The target is a cysteine-rich domain-containing protein from Candidatus Desantisbacteria.

Target sequence: MLQEIILQRRLQERMFCDKGVCSGVHGKWTGLADAVAAHGHDPQVVETAKLITNQHHNLFGYPNEERGLWLRLEGNGFTQYAQKERAAVVYFVGCKQSFLIPSQQTALDIVKELSRDGVDFAVLGDREWCCGRVLKGLGLDEEFEVCKQHNSGEIQRLKAKQVIFTCHSCYDVWHNDYHIDGVELIYRKSIN

Starting binder sequence: DERKLFLRYALVQGDVENVEEKDGKLYIYRDSKENLELYKDRIIDVLKKIGYKESNIFIEVIQ

This is the structural model for those sequences.
Amino acid sequence: MLQEIILQRRLQERMFCDKGVCSGVHGKWTGLADAVAAHGHDPQVVETAKLITNQHHNLFGYPNEERGLWLRLEGNGFTQYAQKERAAVVYFVGCKQSFLIPSQQTALDIVKELSRDGVDFAVLGDREWCCGRVLKGLGLDEEFEVCKQHNSGEIQRLKAKQVIFTCHSCYDVWHNDYHIDGVELIYRKSIN
Amino acid sequence: DERKLFLRYALVQGDVENVEEKDGKLYIYRDSKENLELYKDRIIDVLKKIGYKESNIFIEVIQ
Repeated sequence: MLQEIILQRRLQERMFCDKGVCSGVHGKWTGLADAVAAHGHDPQVVETAKLITNQHHNLFGYPNEERGLWLRLEGNGFTQYAQKERAAVVYFVGCKQSFLIPSQQTALDIVKELSRDGVDFAVLGDREWCCGRVLKGLGLDEEFEVCKQHNSGEIQRLKAKQVIFTCHSCYDVWHNDYHIDGVELIYRKSIN
Repeated sequence: DERKLFLRYALVQGDVENVEEKDGKLYIYRDSKENLELYKDRIIDVLKKIGYKESNIFIEVIQ
């Protein structure tokens, strides 16, 4: 099991390298989405991004069921916020703050603050898909619309009136391109 | 399977380059010192949740 996991990780990283995306300075999965954005003129990069997004609903290439692990590992009952059917506020975490251990602390700080303040909030957890900013920048309009409609459907399912962001890129694409009636979008930094 | 998901958290989100298990001990190799203490803390925490003892977990950086 351990060696299989490491092998699968390496094969996933090489998908872009073998297509010419990550020759040079990048090869880490944190740089993969940024490398895709920088190499969007290359049709092989665009096709690879399309395939990964259709399969995983993110450009990290990880199973999207792993998106919410940072929250499920908390021993304080915070997982309840990913299990709600209704909430006034949704915290849209974003891919970087979901998948990157250093960035997960930002997401946890927001969840702890909202919980402490008694806010009626939810996170999407494993139901969250990519915001679609990179997809839109690559001209993958169909794939962007799929992610947009999925995330918008989650906001509507929860009957939310506000969406909070700590990722500026997510906020920008939601603000400019999502157009959800009756929903206020709020960008905020971690308080700490 | 939740055990597999937690192992993937440790090894994939933990940015682990290689892993070895020998004589009941788990050796985890990373290729960077960046945020090392934070990565160590999260990797050890998740591995303990699936039954590893902290005294049997070794995290090293490969140069």

All structures and binding outcomes here are computed predictions, with no experiments behind them.

## Step 1

Would a variant with Q13->A, in the binder's first helix, be predicted to outbind the starting design?

Result: Probably not; it falls far short and is dropped. Glutamine hydrogen-bonds to target Q104 and the backbone of target E66, and rests against target F99. Alanine touches only target I101, and losing those polar anchors probably explains the decline.

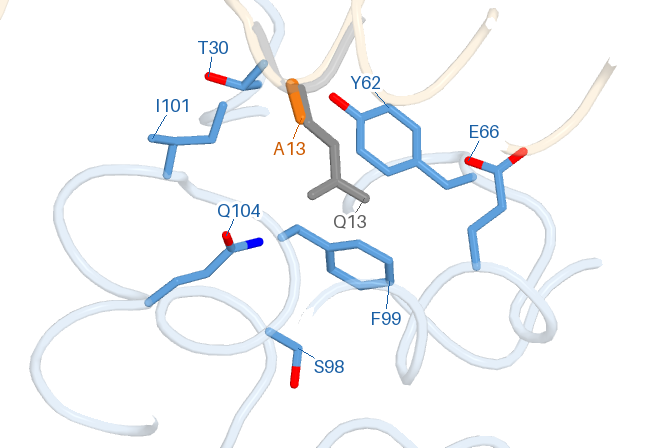
Q13->A near target E66, F99 and Q104, with the old side chain gray, the new one orange and target residues blue. In every panel, a dashed line is a polar contact in that particular model; only those that persist from model to model count as bonds in the text.

## Step 2

Does L5->Y, also in the first helix, weaken the modelled interaction?

Result: Yes, it weakens, so leucine stays. Leucine lies against target E66 and L69, while tyrosine keeps only L69. The aromatic ring may fit this spot poorly.

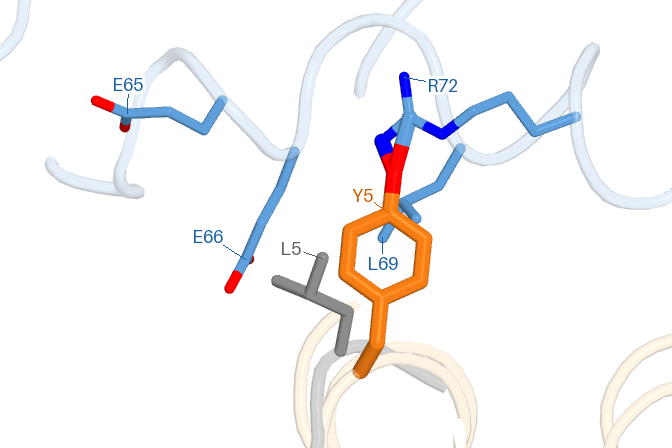
L5->Y beside target E66 and L69.

## Step 3

Does R8->Y, one helical turn along, improve predicted binding, or is it a liability?

Result: It is a serious liability and is discarded. Arginine contacts target I5 and P63 and forms a salt bridge with target E66, which uncharged tyrosine cannot replace. The variant cannot be placed reliably on the target, so its contacts are unknown.

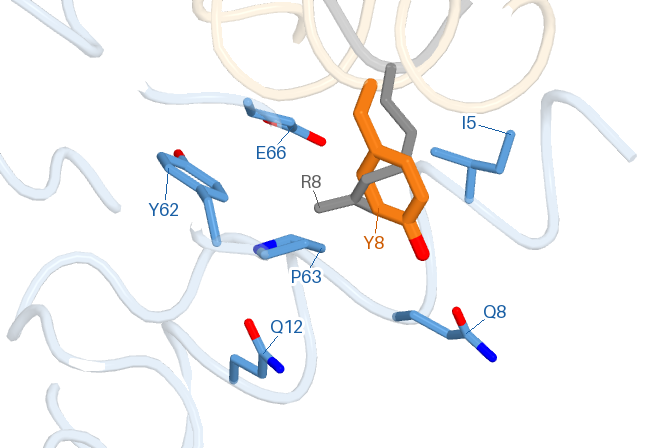
R8->Y with target I5, P63 and E66.

## Step 4

Were the binder to carry Q13->W, how would it be expected to fare against the best design so far?

Result: Likely far worse, so glutamine stays. Tryptophan touches target Y62, E66 and F99 but makes neither of glutamine's hydrogen bonds. With both small and large replacements failing, polar bonding seems to matter more here than bulk.

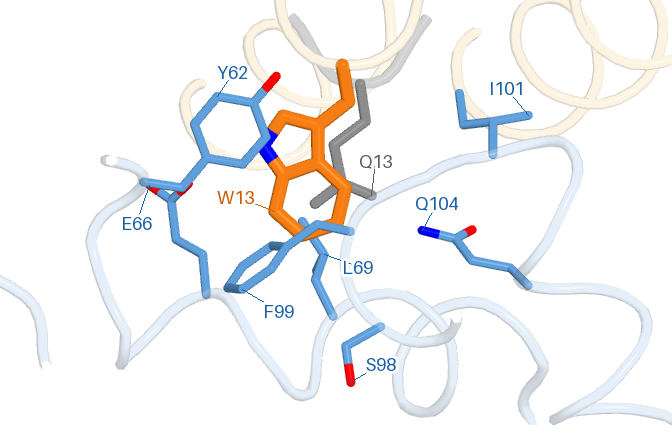
Q13->W among target Y62, E66, F99 and Q104.

## Step 5

Would F6->W + L38->V, one in each binder helix, disrupt predicted binding?

Result: No, the pair enhances it, and this becomes the best design so far. Phenylalanine lies against target L69 and L73, whereas tryptophan reaches target R72, whose charged side chain can pair well with a broad ring. At binder position 38, the shorter valine keeps target P102 but gives up I101. Binder E2 also gains a salt bridge with target R72. Neither mutation is tested alone, so the credit cannot be divided.

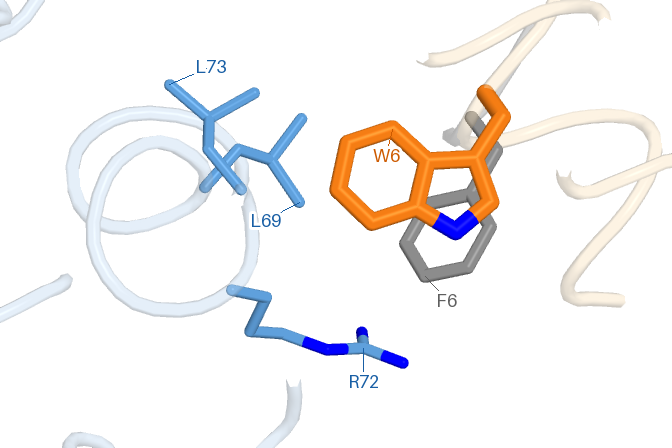
F6->W next to target L69, R72 and L73.

## Step 6

If built, would a variant with L5->A + N18->R be expected to outbind the best design so far?

Result: Probably not; they come out even, and the pair is not kept. Alanine trades leucine's contact with target L69 for one with E66. Binder position 18, on the first strand, only grazes target Q3 and I6 with either residue. Position 5 apparently tolerates a small side chain, unless the mutations offset each other.

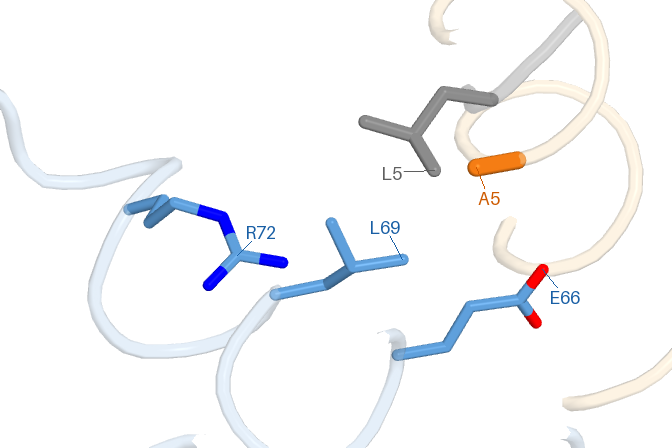
L5->A near target E66 and L69.

## Step 7

Does V12->T + E17->G, in the first helix and first strand, weaken the modelled interaction?

Result: Yes, severely, and both are dropped. The more polar threonine keeps a backbone hydrogen bond to target Y62 but loses valine's snug contact with it. Glycine keeps a backbone bond to target R10 but loses the salt bridge to target R9, and may loosen the strand. Either mutation could be responsible.

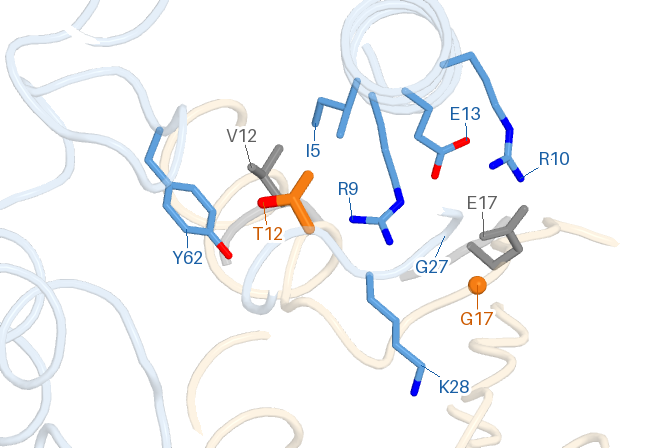
V12->T + E17->G with target R9, R10 and Y62.

## Step 8

Is R8->N predicted to improve binding, or to be a liability?

Result: It is a major liability, so arginine stays. In the best design so far, arginine touches target I5, hydrogen-bonds to target Q8 and pairs its charge with target E66. Short, neutral asparagine merely touches E66. Together with the tyrosine result, this suggests a need for both reach and positive charge.

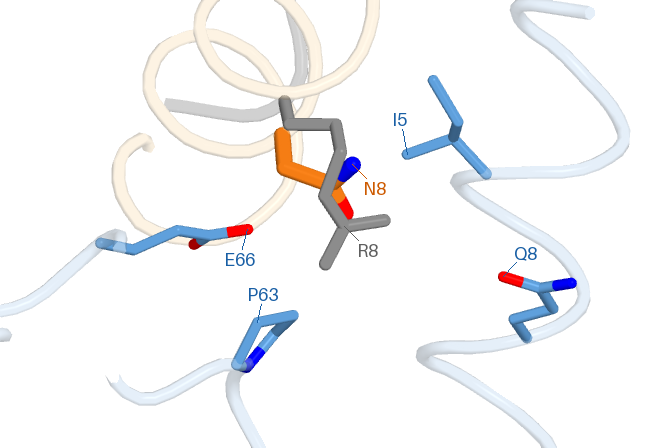
R8->N with target I5, Q8 and E66.

## Step 9

With Q13->G + E34->D, how would the binder's predicted binding compare with the best design so far?

Result: Likely much worse, and neither is kept. Glycine forfeits both of glutamine's hydrogen bonds and only brushes target Y62 and I101. In a binder loop, E34 skims target T30, while aspartate finds no lasting contact. The earlier position 13 results make glycine the likelier cause, though this pair cannot prove it.

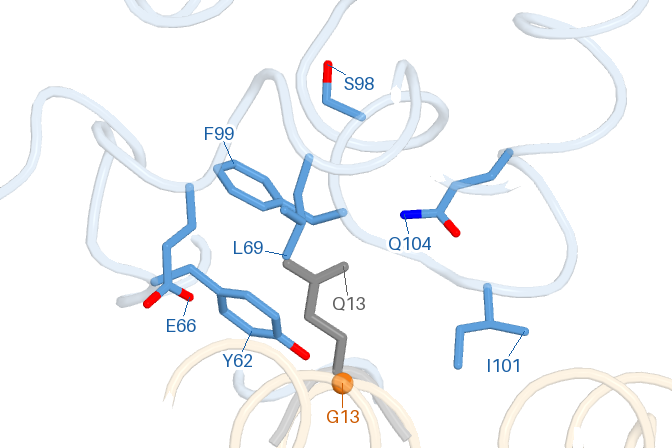
Q13->G near target Y62, E66, I101 and Q104.

## Step 10

Would the loop mutation E34->Q disrupt modelled binding?

Result: Yes, binding suffers, so glutamate stays. Removing the charge swaps a faint contact with target T30 for one with target K28, and binder D15 ends up near the like-charged target E13. These marginal shifts do not clearly explain the loss.

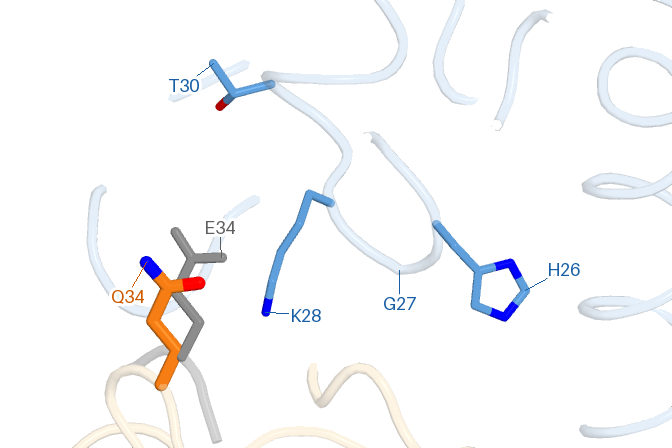
E34->Q near target K28 and T30.

## Step 11

Would a binder built with L5->F + E34->F be predicted to beat the best design so far?

Result: Probably not; it falls well short and is set aside. Phenylalanine at position 5 keeps target L69 and adds E66, but binder Q13 loses its bond to that glutamate's backbone. Phenylalanine at position 34 makes no stable target contact. A ring at 5 and loss of glutamate at 34 have each hurt alone, so both may contribute.

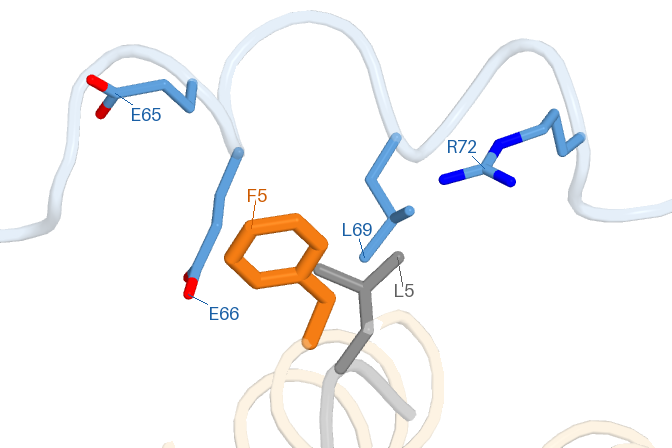
L5->F beside target E66 and L69.

## Step 12

Does E17->Q, on the first strand, weaken the computed interaction?

Result: No, it is essentially unaffected, and the mutation is not adopted. Glutamine loses the salt bridge with target R9 but also removes a like-charge pairing with target E13, and the two effects may cancel. The backbone bond to target R10 survives. Lost charge alone therefore seems unlikely to explain step 7.

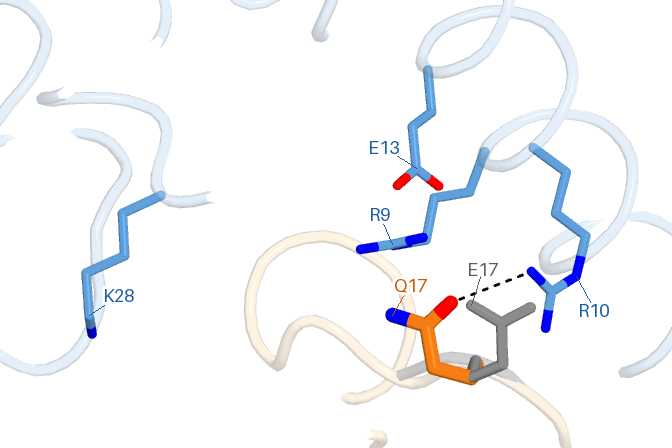
E17->Q with target R9, R10 and E13.

## Step 13

Does D45->P, in the binder's second helix, help predicted binding or harm it?

Result: It is a severe liability and is rejected. Neither residue holds a steady target contact, so the effect is probably indirect. Proline lacks a backbone amide hydrogen and may distort the helix. Consistent with that, nearby binder R42 changes partners, leaving target Q105 for E74 and the backbone of W70.

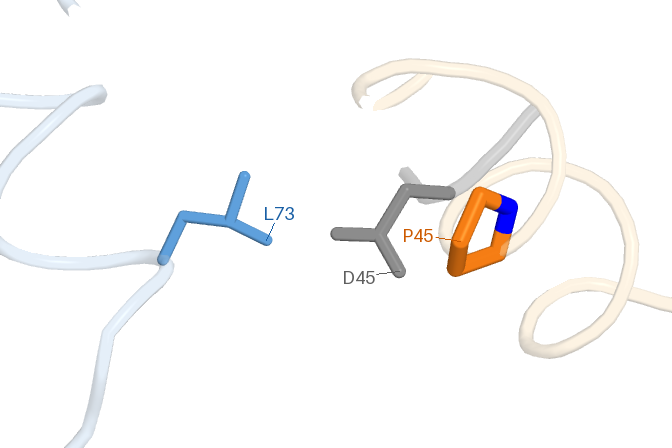
D45->P near target L73.

## Step 14

Were the binder to carry V46->A, also in the second helix, how would it be expected to fare?

Result: Likely better, and it becomes the best design so far. Both residues only graze target L73, so direct contact does not explain the gain. Alanine suits helices better than valine and may let the binder settle differently: binder W6, R8 and Q13 gain contacts with target L69, P63 and I101, respectively.

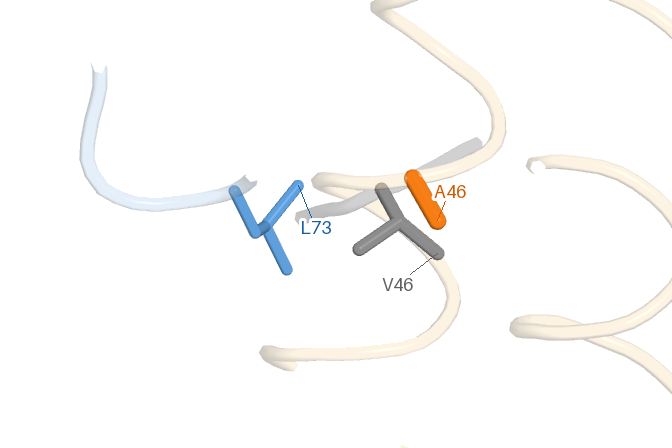
V46->A near target L73.

## Step 15

Would L11->Y + Y39->W, one in each helix, disrupt predicted binding?

Result: Yes, badly, and both are dropped. Tyrosine at 11 meets the same hydrophobic target residues as leucine: L2, I5 and I6. Tryptophan at 39 keeps target I101 but loses P102, and binder V38 loses target P102 and Q105. Added bulk may unseat the binder, but the mutations cannot be judged separately.

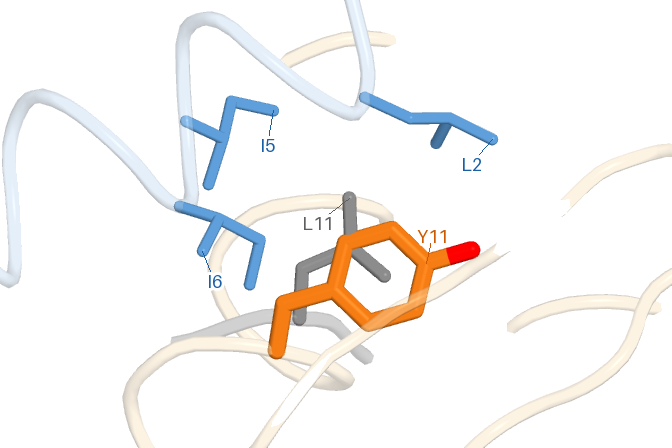
L11->Y against target L2, I5 and I6.

## The final design

The best design overall carries F6->W + L38->V + V46->A. It is predicted to bind far better than the starting design, with a confidently modelled interface.

Final binder sequence: DERKLWLRYALVQGDVENVEEKDGKLYIYRDSKENLEVYKDRIIDALKKIGYKESNIFIEVIQ

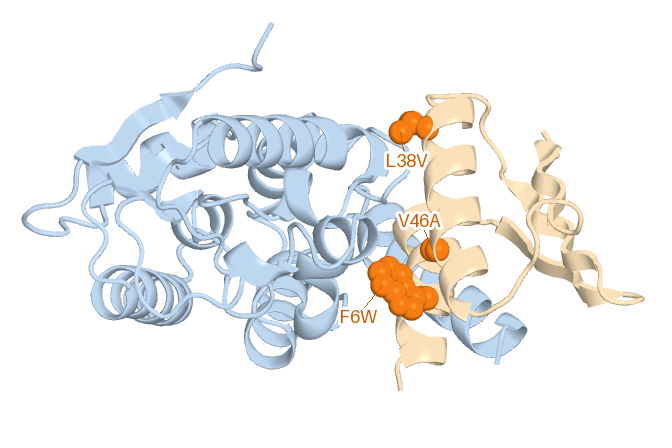
The final complex, with the target pale blue, the binder pale orange and side chains that differ from the start as orange spheres.

## What this target wants

The predictions most clearly favor two polar anchors on the binder's first helix: a long, positive R8 for target E66, and Q13 for hydrogen bonds to target Q104 and the E66 backbone. Around them, nonpolar binder L7, L11 and V12 cover target L2, I5, I6 and Y62, while aromatic binder W6 and Y9 cover target L69 and L73, with W6 also reaching R72. Binder V38 and Y39 meet target P102, and alanine is preferred to valine at binder position 46.

The predictions disfavor replacing either anchor, an aromatic ring at binder position 5, replacing binder E34, and proline at 45. They also discourage V12->T + E17->G and L11->Y + Y39->W, though only as pairs. The charge on binder E17 appears dispensable.